Substitutions in a minibinder against a Micromonosporaceae deaminase-domain protein

The target was a CMP/dCMP-type deaminase domain-containing protein from Micromonosporaceae.

Target sequence: MELTERALIQAAAAVARLRRHGDRHTVAAAVLSPDGRVFTGVDVRRGGGPAGIAGAERAAGSAADVGGACAEVVAVGTAATQGVRELRTIVTVGDRGRQVREPCADCRRLLAELFPDLRIILGTPEEPYVMTVAELSVRQP

Starting binder: NRILRRLARSFRAAFREFKAILEEHKDELGDDADEILEDVEEIAENFEASVGRDEEHVALINASAFLAILQQLLAKVQQ

Co-folded model of the target and the binder:
């Protein structure tokens, strides 16, 4: 495992642990720019009110499915806010950082359109591997 | 590399403060504090190794990962 990939997984995992609150922010992402900067984001899901109870029952799916924002999009947005236009690598984690997650279909399509050469860390935290988002899109159209 | 050694001094100071803040809020964070510390300790080890090997890119990535985690810890404890 490359030290750079390990650091990115660890950043996402720590953010997932620090931001998780009940069924909110259970998924975190970290992105790496080519110049070595790391940006993070957590998923945005509906919750905290009457609609939140119904949304929580569907929380096993992607945040986009319930009208929110996936952690990948939030992390990319964080980087963009800092003027970063190119991204090298992204990882998404759940289960308090114990699970590496694949991007949902909506996020996969957006990332493929904007960053076809973006590298996605997949597998497990212990045995990660990398594919480009373009390669992943061919495998899972 | 003089720039890497300067970065390393700043990193070490921030890492000491990170551990102090984490310990201060350990009851609030529970087992997450131990897990976060374990990950950040590994980041610190990899950072130090990269400085020793004069690997600027790897050092910067580990320092940036640490900073992202530190910012989230500070945000958490201010709630």

All structures and substitution effects described here were computed, and none was measured.

Design 1. Variant D39N/Q72N gave a predicted gain in affinity over the starting binder. In the binder's second helix, Asp39 had only rested against target Gln10, whereas Asn39 hydrogen-bonded to Gln10 and Arg17 and reached Ala14. In the third helix, the shorter Asn72 kept target Val15, gave up Leu18 and formed a backbone hydrogen bond to Arg19. Binder Lys76 also bonded to the backbone of target Leu18. The added hydrogen bonds may explain the gain, though neither substitution was tested alone. This design became the incumbent.

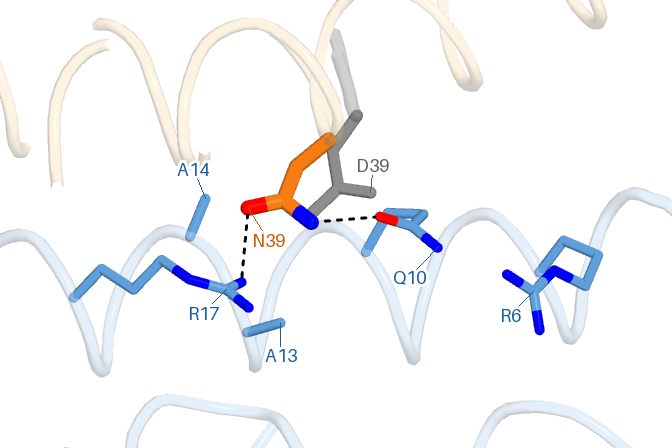
D39N near target Gln10, Ala14 and Arg17, with the old side chain gray, the new one orange and target residues blue. Throughout, dashed lines are the polar contacts of just the one model drawn; the text goes by what most predictions agree on, which may be fewer bonds.

Design 2. The D31E variant showed essentially unchanged predicted binding. Neither Asp31 nor Glu31, in the binder's second helix, made lasting contact with the target, so lengthening the acid probably mattered little. The incumbent stayed.

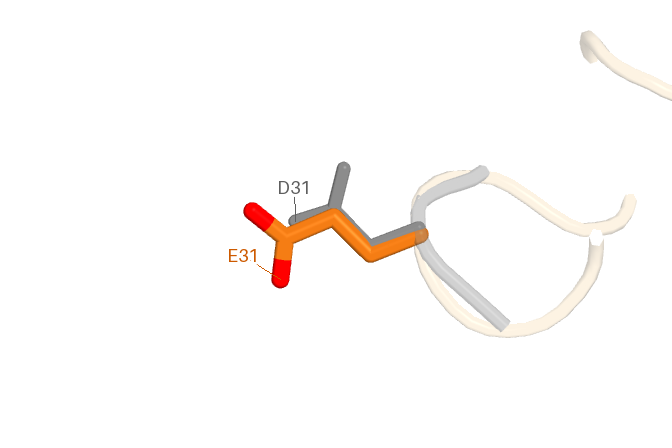
D31E, with no target residue close enough to be drawn.

Design 3. With A65S/I69T, the modelled association seemed to deteriorate. Binder Ser65 still met target Ala7, but Thr69 only grazed Ala11 and Ala14, against which Ile69 had packed. Hydrogen bonds elsewhere were rearranged, and binder Lys76 lost its bond to target Leu18. Two hydroxyl groups probably suited this nonpolar face of the target helix poorly. The pair was dropped.

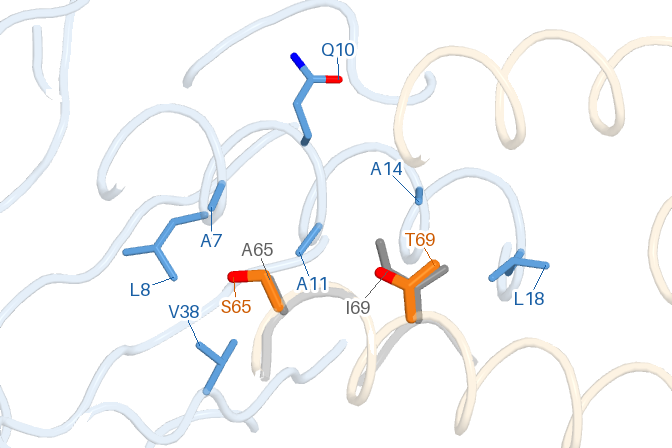
A65S/I69T near target Ala7, Ala11, Ala14 and Leu18.

Design 4. Variant N39L/N72D brought a large predicted loss in affinity and was rejected. Binder Leu39 lay against target Gln10, Ala13 and Ala14 but could not reproduce the hydrogen bonds of Asn39. Binder Asp72 kept target Val15, lost the bond to Arg19 and put a charge beside a nonpolar side chain. Either substitution, or both, could have been responsible.

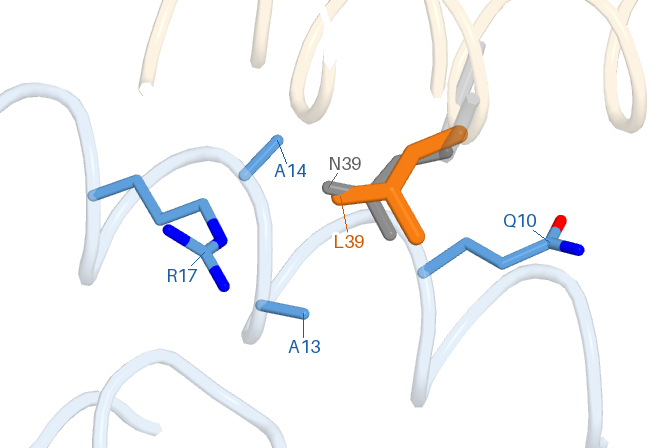
N39L near target Gln10, Ala13, Ala14 and Arg17.

Design 5. The I36E/S64I variant showed sharply reduced predicted binding, and the complex could not be modelled reliably. Binder Ile36 had covered target Arg17 and Leu18, while Ser64 had sat against Arg37 and Val38 on a target strand, hydrogen-bonding to the Val38 backbone. A charge at 36, or a bulkier side chain without a hydroxyl at 64, could have disrupted these contacts. Neither was kept.

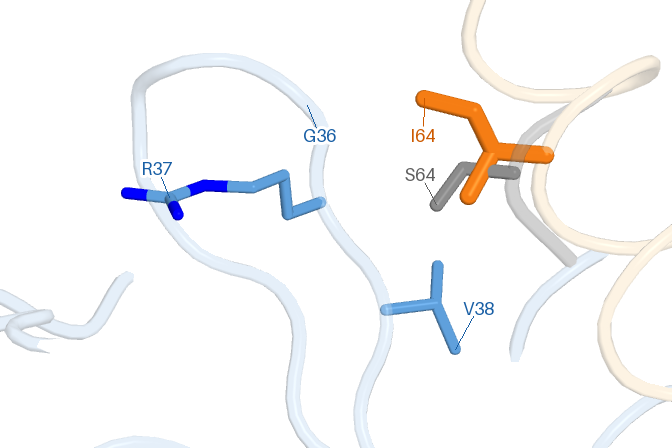
S64I near target Gly36, Arg37 and Val38.

Design 6. With I43M, the computed association seemed to weaken. Met43, in the binder's second helix, touched target Gln10 as Ile43 had. One turn away, however, binder Asn39 traded its side-chain hydrogen bond to Gln10 for a backbone one and lost its packing against Gln10 and Ala14. The longer methionine may have disturbed this neighbor, and Ile43 was retained.

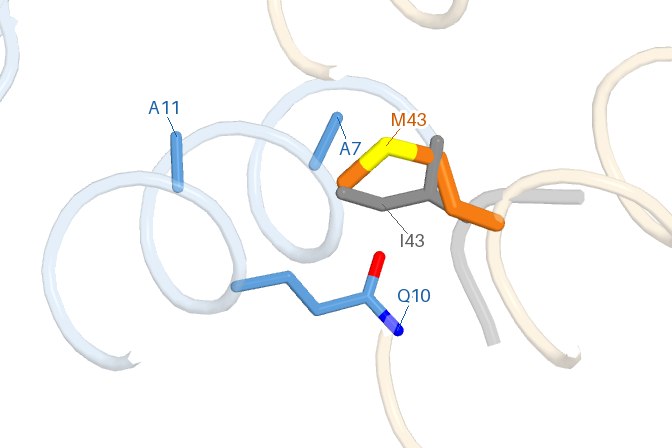
I43M near target Ala7, Gln10 and Ala11.

Design 7. Variant N46F gave a predicted loss in affinity. Binder Asn46 had touched Leu3 near the start of the target helix. Phe46 kept that contact and added Arg6, and binder Ile43 reached target Ala7. These extra contacts did not explain the decline. The incumbent stood.

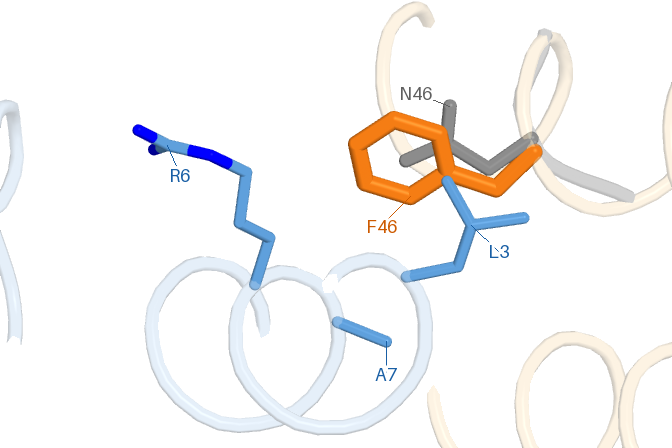
N46F near target Leu3, Arg6 and Ala7.

Design 8. The I61K variant showed greatly reduced predicted binding, with no dependable placement of the binder. Ile61, in the binder's third helix, had fitted between Thr4 on the target helix and Leu32 and Gly36 on its strands. Lysine would bring a charge into this largely nonpolar site, close to target Arg88, which probably accounted for the loss. Ile61 stayed.

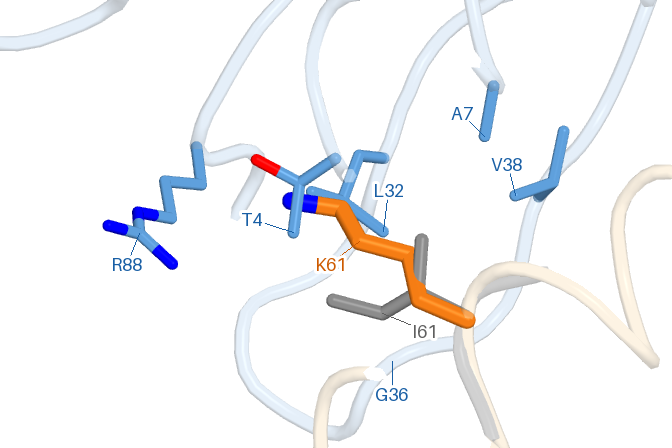
I61K laid onto the incumbent's pose, near target Thr4, Leu32, Gly36 and Arg88.

Design 9. With I69H, the modelled association seemed to deteriorate severely, and the binder's position became uncertain. Binder Ile69 had packed against target Ala11 and Ala14, whose small side chains leave a shallow nonpolar patch. A rigid, polar ring was probably a poor match, in keeping with the decline when threonine occupied this position in design 3. The substitution was discarded.

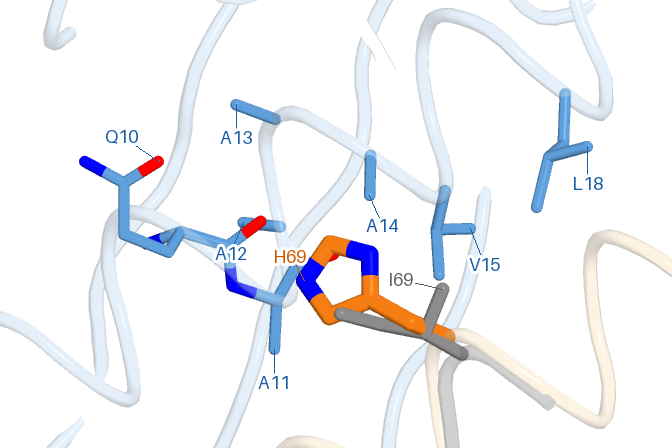
I69H laid onto the incumbent's pose, near target Ala11, Ala14, Val15 and Leu18.

Design 10. Variant E35A/N46S produced no appreciable change in predicted affinity. Binder Ala35 still touched target Arg17 but gave up the salt bridges of Glu35 to Arg17 and Arg98, and Ser46 only brushed target Leu3. Those salt bridges appeared dispensable, perhaps because solvent-exposed charge pairs often contribute little net energy. The incumbent was kept.

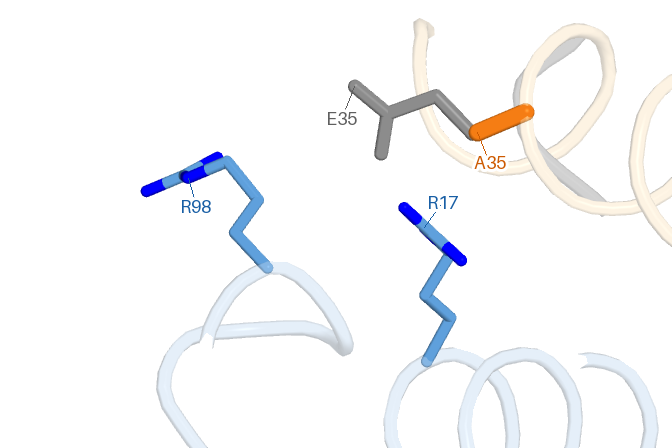
E35A near target Arg17 and Arg98.

Design 11. The V58P/A65L variant showed about the same predicted binding. Binder Pro58 lost the contact Val58 had made with target Leu3, while Leu65 extended beyond Ala7 to Leu8, Ala11 and Val38. Binder Ile61 slipped off target Thr4, and binder Glu42 lost its hydrogen bond to Gln10. Position 65 evidently had room for a larger nonpolar group, whose packing may have offset these losses. The pair was not adopted.

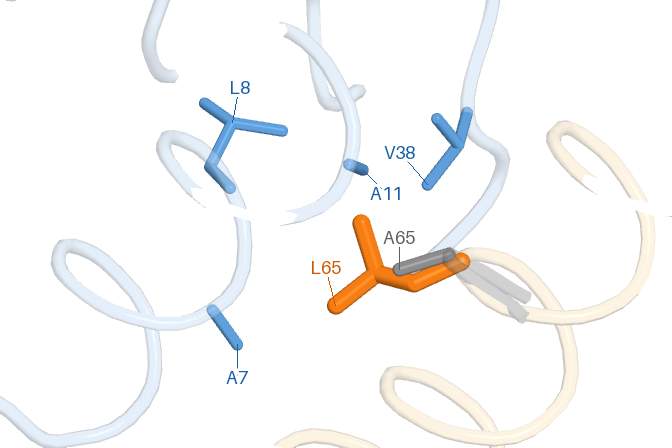
A65L near target Ala7, Leu8, Ala11 and Val38.

Design 12. With I69K/K76L, the predicted association seemed to fall off steeply, leaving no trustworthy model of the complex. Lysine at binder position 69 would place a charge against target Ala11 and Ala14, and leucine at 76 could not offer the side-chain hydrogen bond of Lys76 to the Leu18 backbone. Design 9 made position 69 the likelier cause, although K76L was not isolated. Both were rejected.

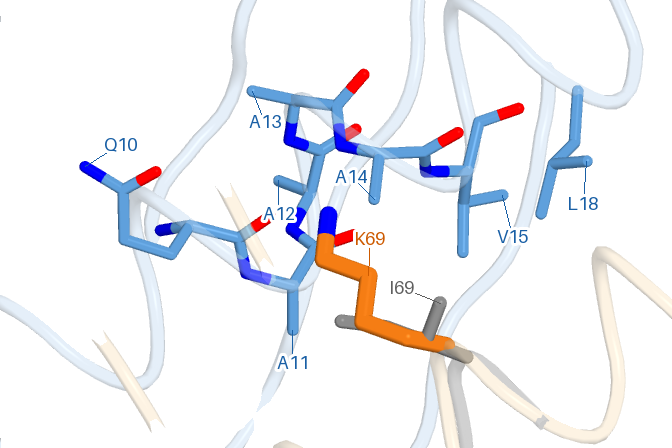
I69K laid onto the incumbent's pose, near target Ala11, Ala14, Val15 and Leu18.

Design 13. Variant I36K/S64L gave a large predicted loss in affinity, again without a reliable binding arrangement. As in design 5, binder Ile36 became charged beside target Arg17 and Leu18, and Ser64 lost the hydroxyl that could bond to the Val38 backbone. Both charges at 36 had now fared badly, but always alongside a bulkier residue at 64, so the causes could not be separated. The incumbent remained.

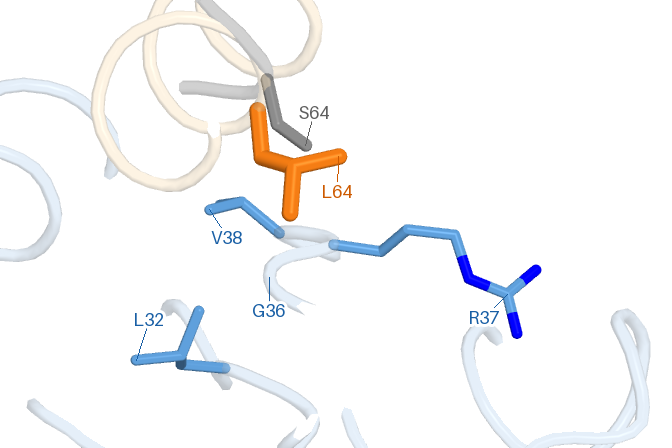
S64L laid onto the incumbent's pose, near target Leu32, Gly36, Arg37 and Val38.

Design 14. The E35K/N39Y variant showed roughly unchanged predicted binding and was not carried forward. Binder Lys35 lay against target Arg17 without the former salt bridges, further suggesting that the acid was optional. Binder Tyr39 covered target Gln10, Ala13 and Ala14 and kept a hydrogen bond to Arg17, though not to Gln10. Leu39 in design 4 had made similar packing contacts without that bond, hinting that a neutral hydrogen-bonding group mattered more here than size.

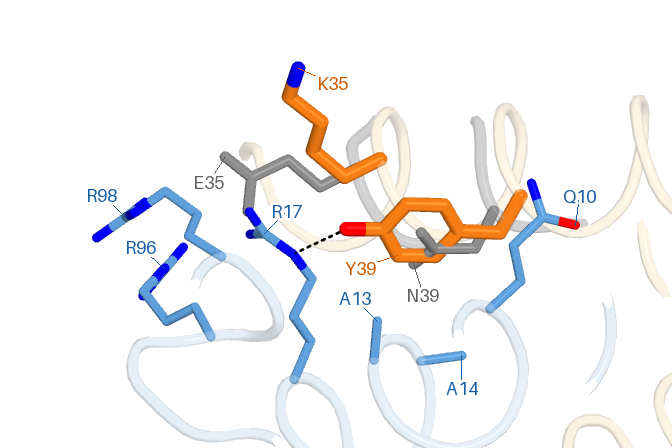
E35K/N39Y near target Gln10, Ala14, Arg17 and Arg98.

Design 15. With A68Y, the computed association seemed to worsen drastically, and no convincing complex emerged. Ala68, in the binder's third helix, had made only glancing contact with Val38 and Thr40 on the target strand. The gap there was probably too narrow for an aromatic ring. Ala68 was retained.

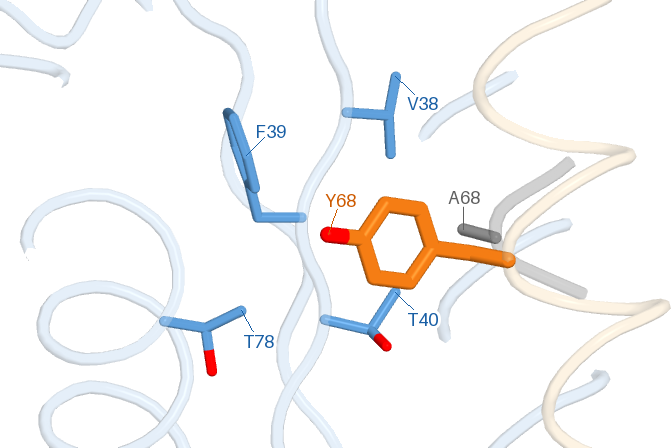
A68Y near target Val38, Phe39 and Thr40.

Design 16. Variant L60T gave a predicted gain in affinity. Leu60, in the binder's third helix, had only skimmed target Asp35 and Gly36, and Thr60 did the same, so the contacts did not explain the improvement. A smaller polar residue may simply have suited this edge of the interface. The design, now carrying D39N/L60T/Q72N, became the incumbent.

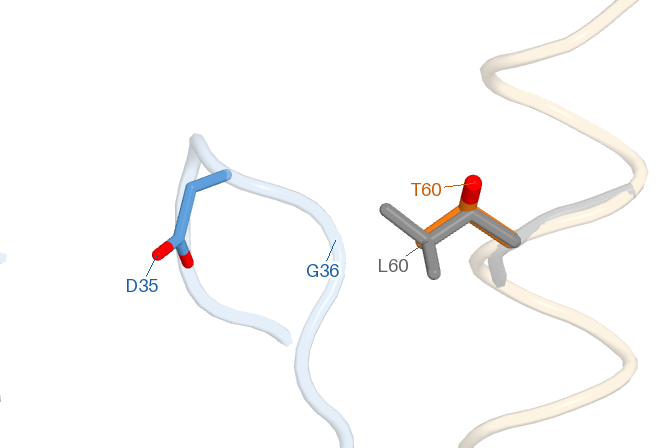
L60T near target Asp35 and Gly36.

Design 17. The A68F variant showed much weaker predicted binding than the new incumbent. Where binder Ala68 had grazed the strand, Phe68 pressed against target Phe39 and Thr40, and binder Ala65 lost contact with target Ala7. The ring may have wedged the binder's helix away. Taken with design 15, this pointed to bulk, more than the tyrosine hydroxyl, as the problem. The substitution was rejected.

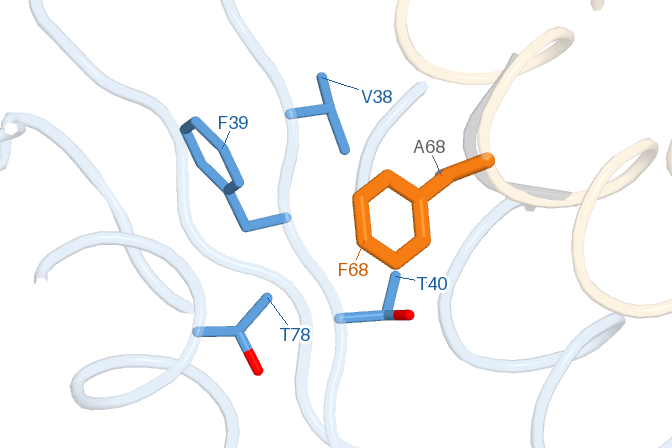
A68F near target Val38, Phe39 and Thr40.

Design 18. With N46S/I69V, the modelled association seemed to hold. Binder Ser46 touched target Leu3, and Val69 preserved the packing of Ile69 against Ala11 and Ala14. Valine is close to threonine in shape, so the contrast with design 3 suggested that nonpolar character mattered more than length at 69, although the accompanying substitutions differed. The incumbent stayed.

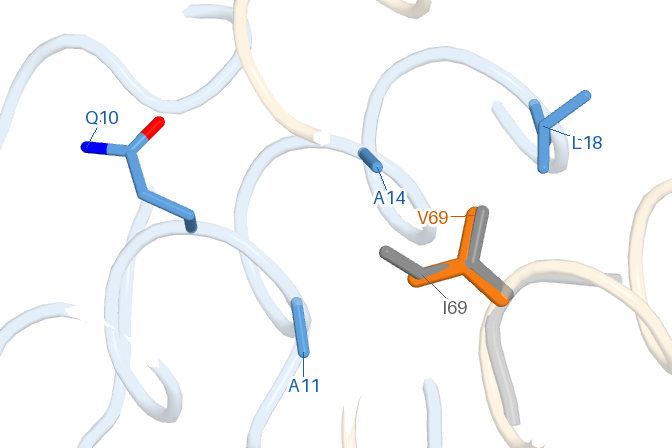
I69V near target Gln10, Ala11, Ala14 and Leu18.

The best design overall was design 16, with D39N/L60T/Q72N. It had a confidently modelled interface and was predicted to bind far better than the starting binder.

Final sequence: NRILRRLARSFRAAFREFKAILEEHKDELGDDADEILENVEEIAENFEASVGRDEEHVATINASAFLAILQNLLAKVQQ

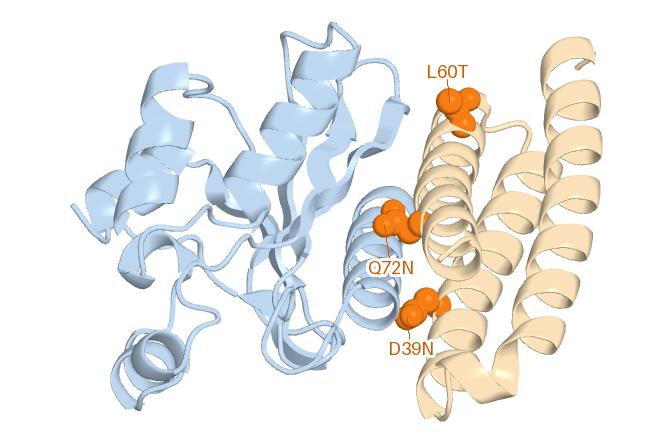
The final complex, with the target pale blue, the binder pale orange and side chains that differ from the start as orange spheres.

The predictions favored a binder that laid two helices along the target helix from Leu3 to Arg19, with one also covering the adjacent strands. The clearest nonpolar requirements were binder Ile61, against target Thr4, Leu32 and Gly36, and isoleucine or valine at 69, against Ala11 and Ala14. Binder position 68 was best left as alanine, whereas 65 tolerated leucine. Binder Ile36 and Ser64 were worth keeping, though they were only ever replaced together, and isoleucine was preferred to methionine at 43.

Around this core, the models favored neutral polar residues in the binder: Asn39 bonding to target Gln10 and Arg17, Asn72 beside Val15 and Arg19, and Thr60 at the edge. Binder Lys76 bonded to the target Leu18 backbone, and Asp32 and Glu42 paired with target arginines, but their individual contributions were not established. Binder positions 31 and 35 were permissive, and 46 accepted serine. The predictions argued against a charge at 61, polar or charged groups at 69, and aromatic rings at 46 or 68, even where a ring added contacts.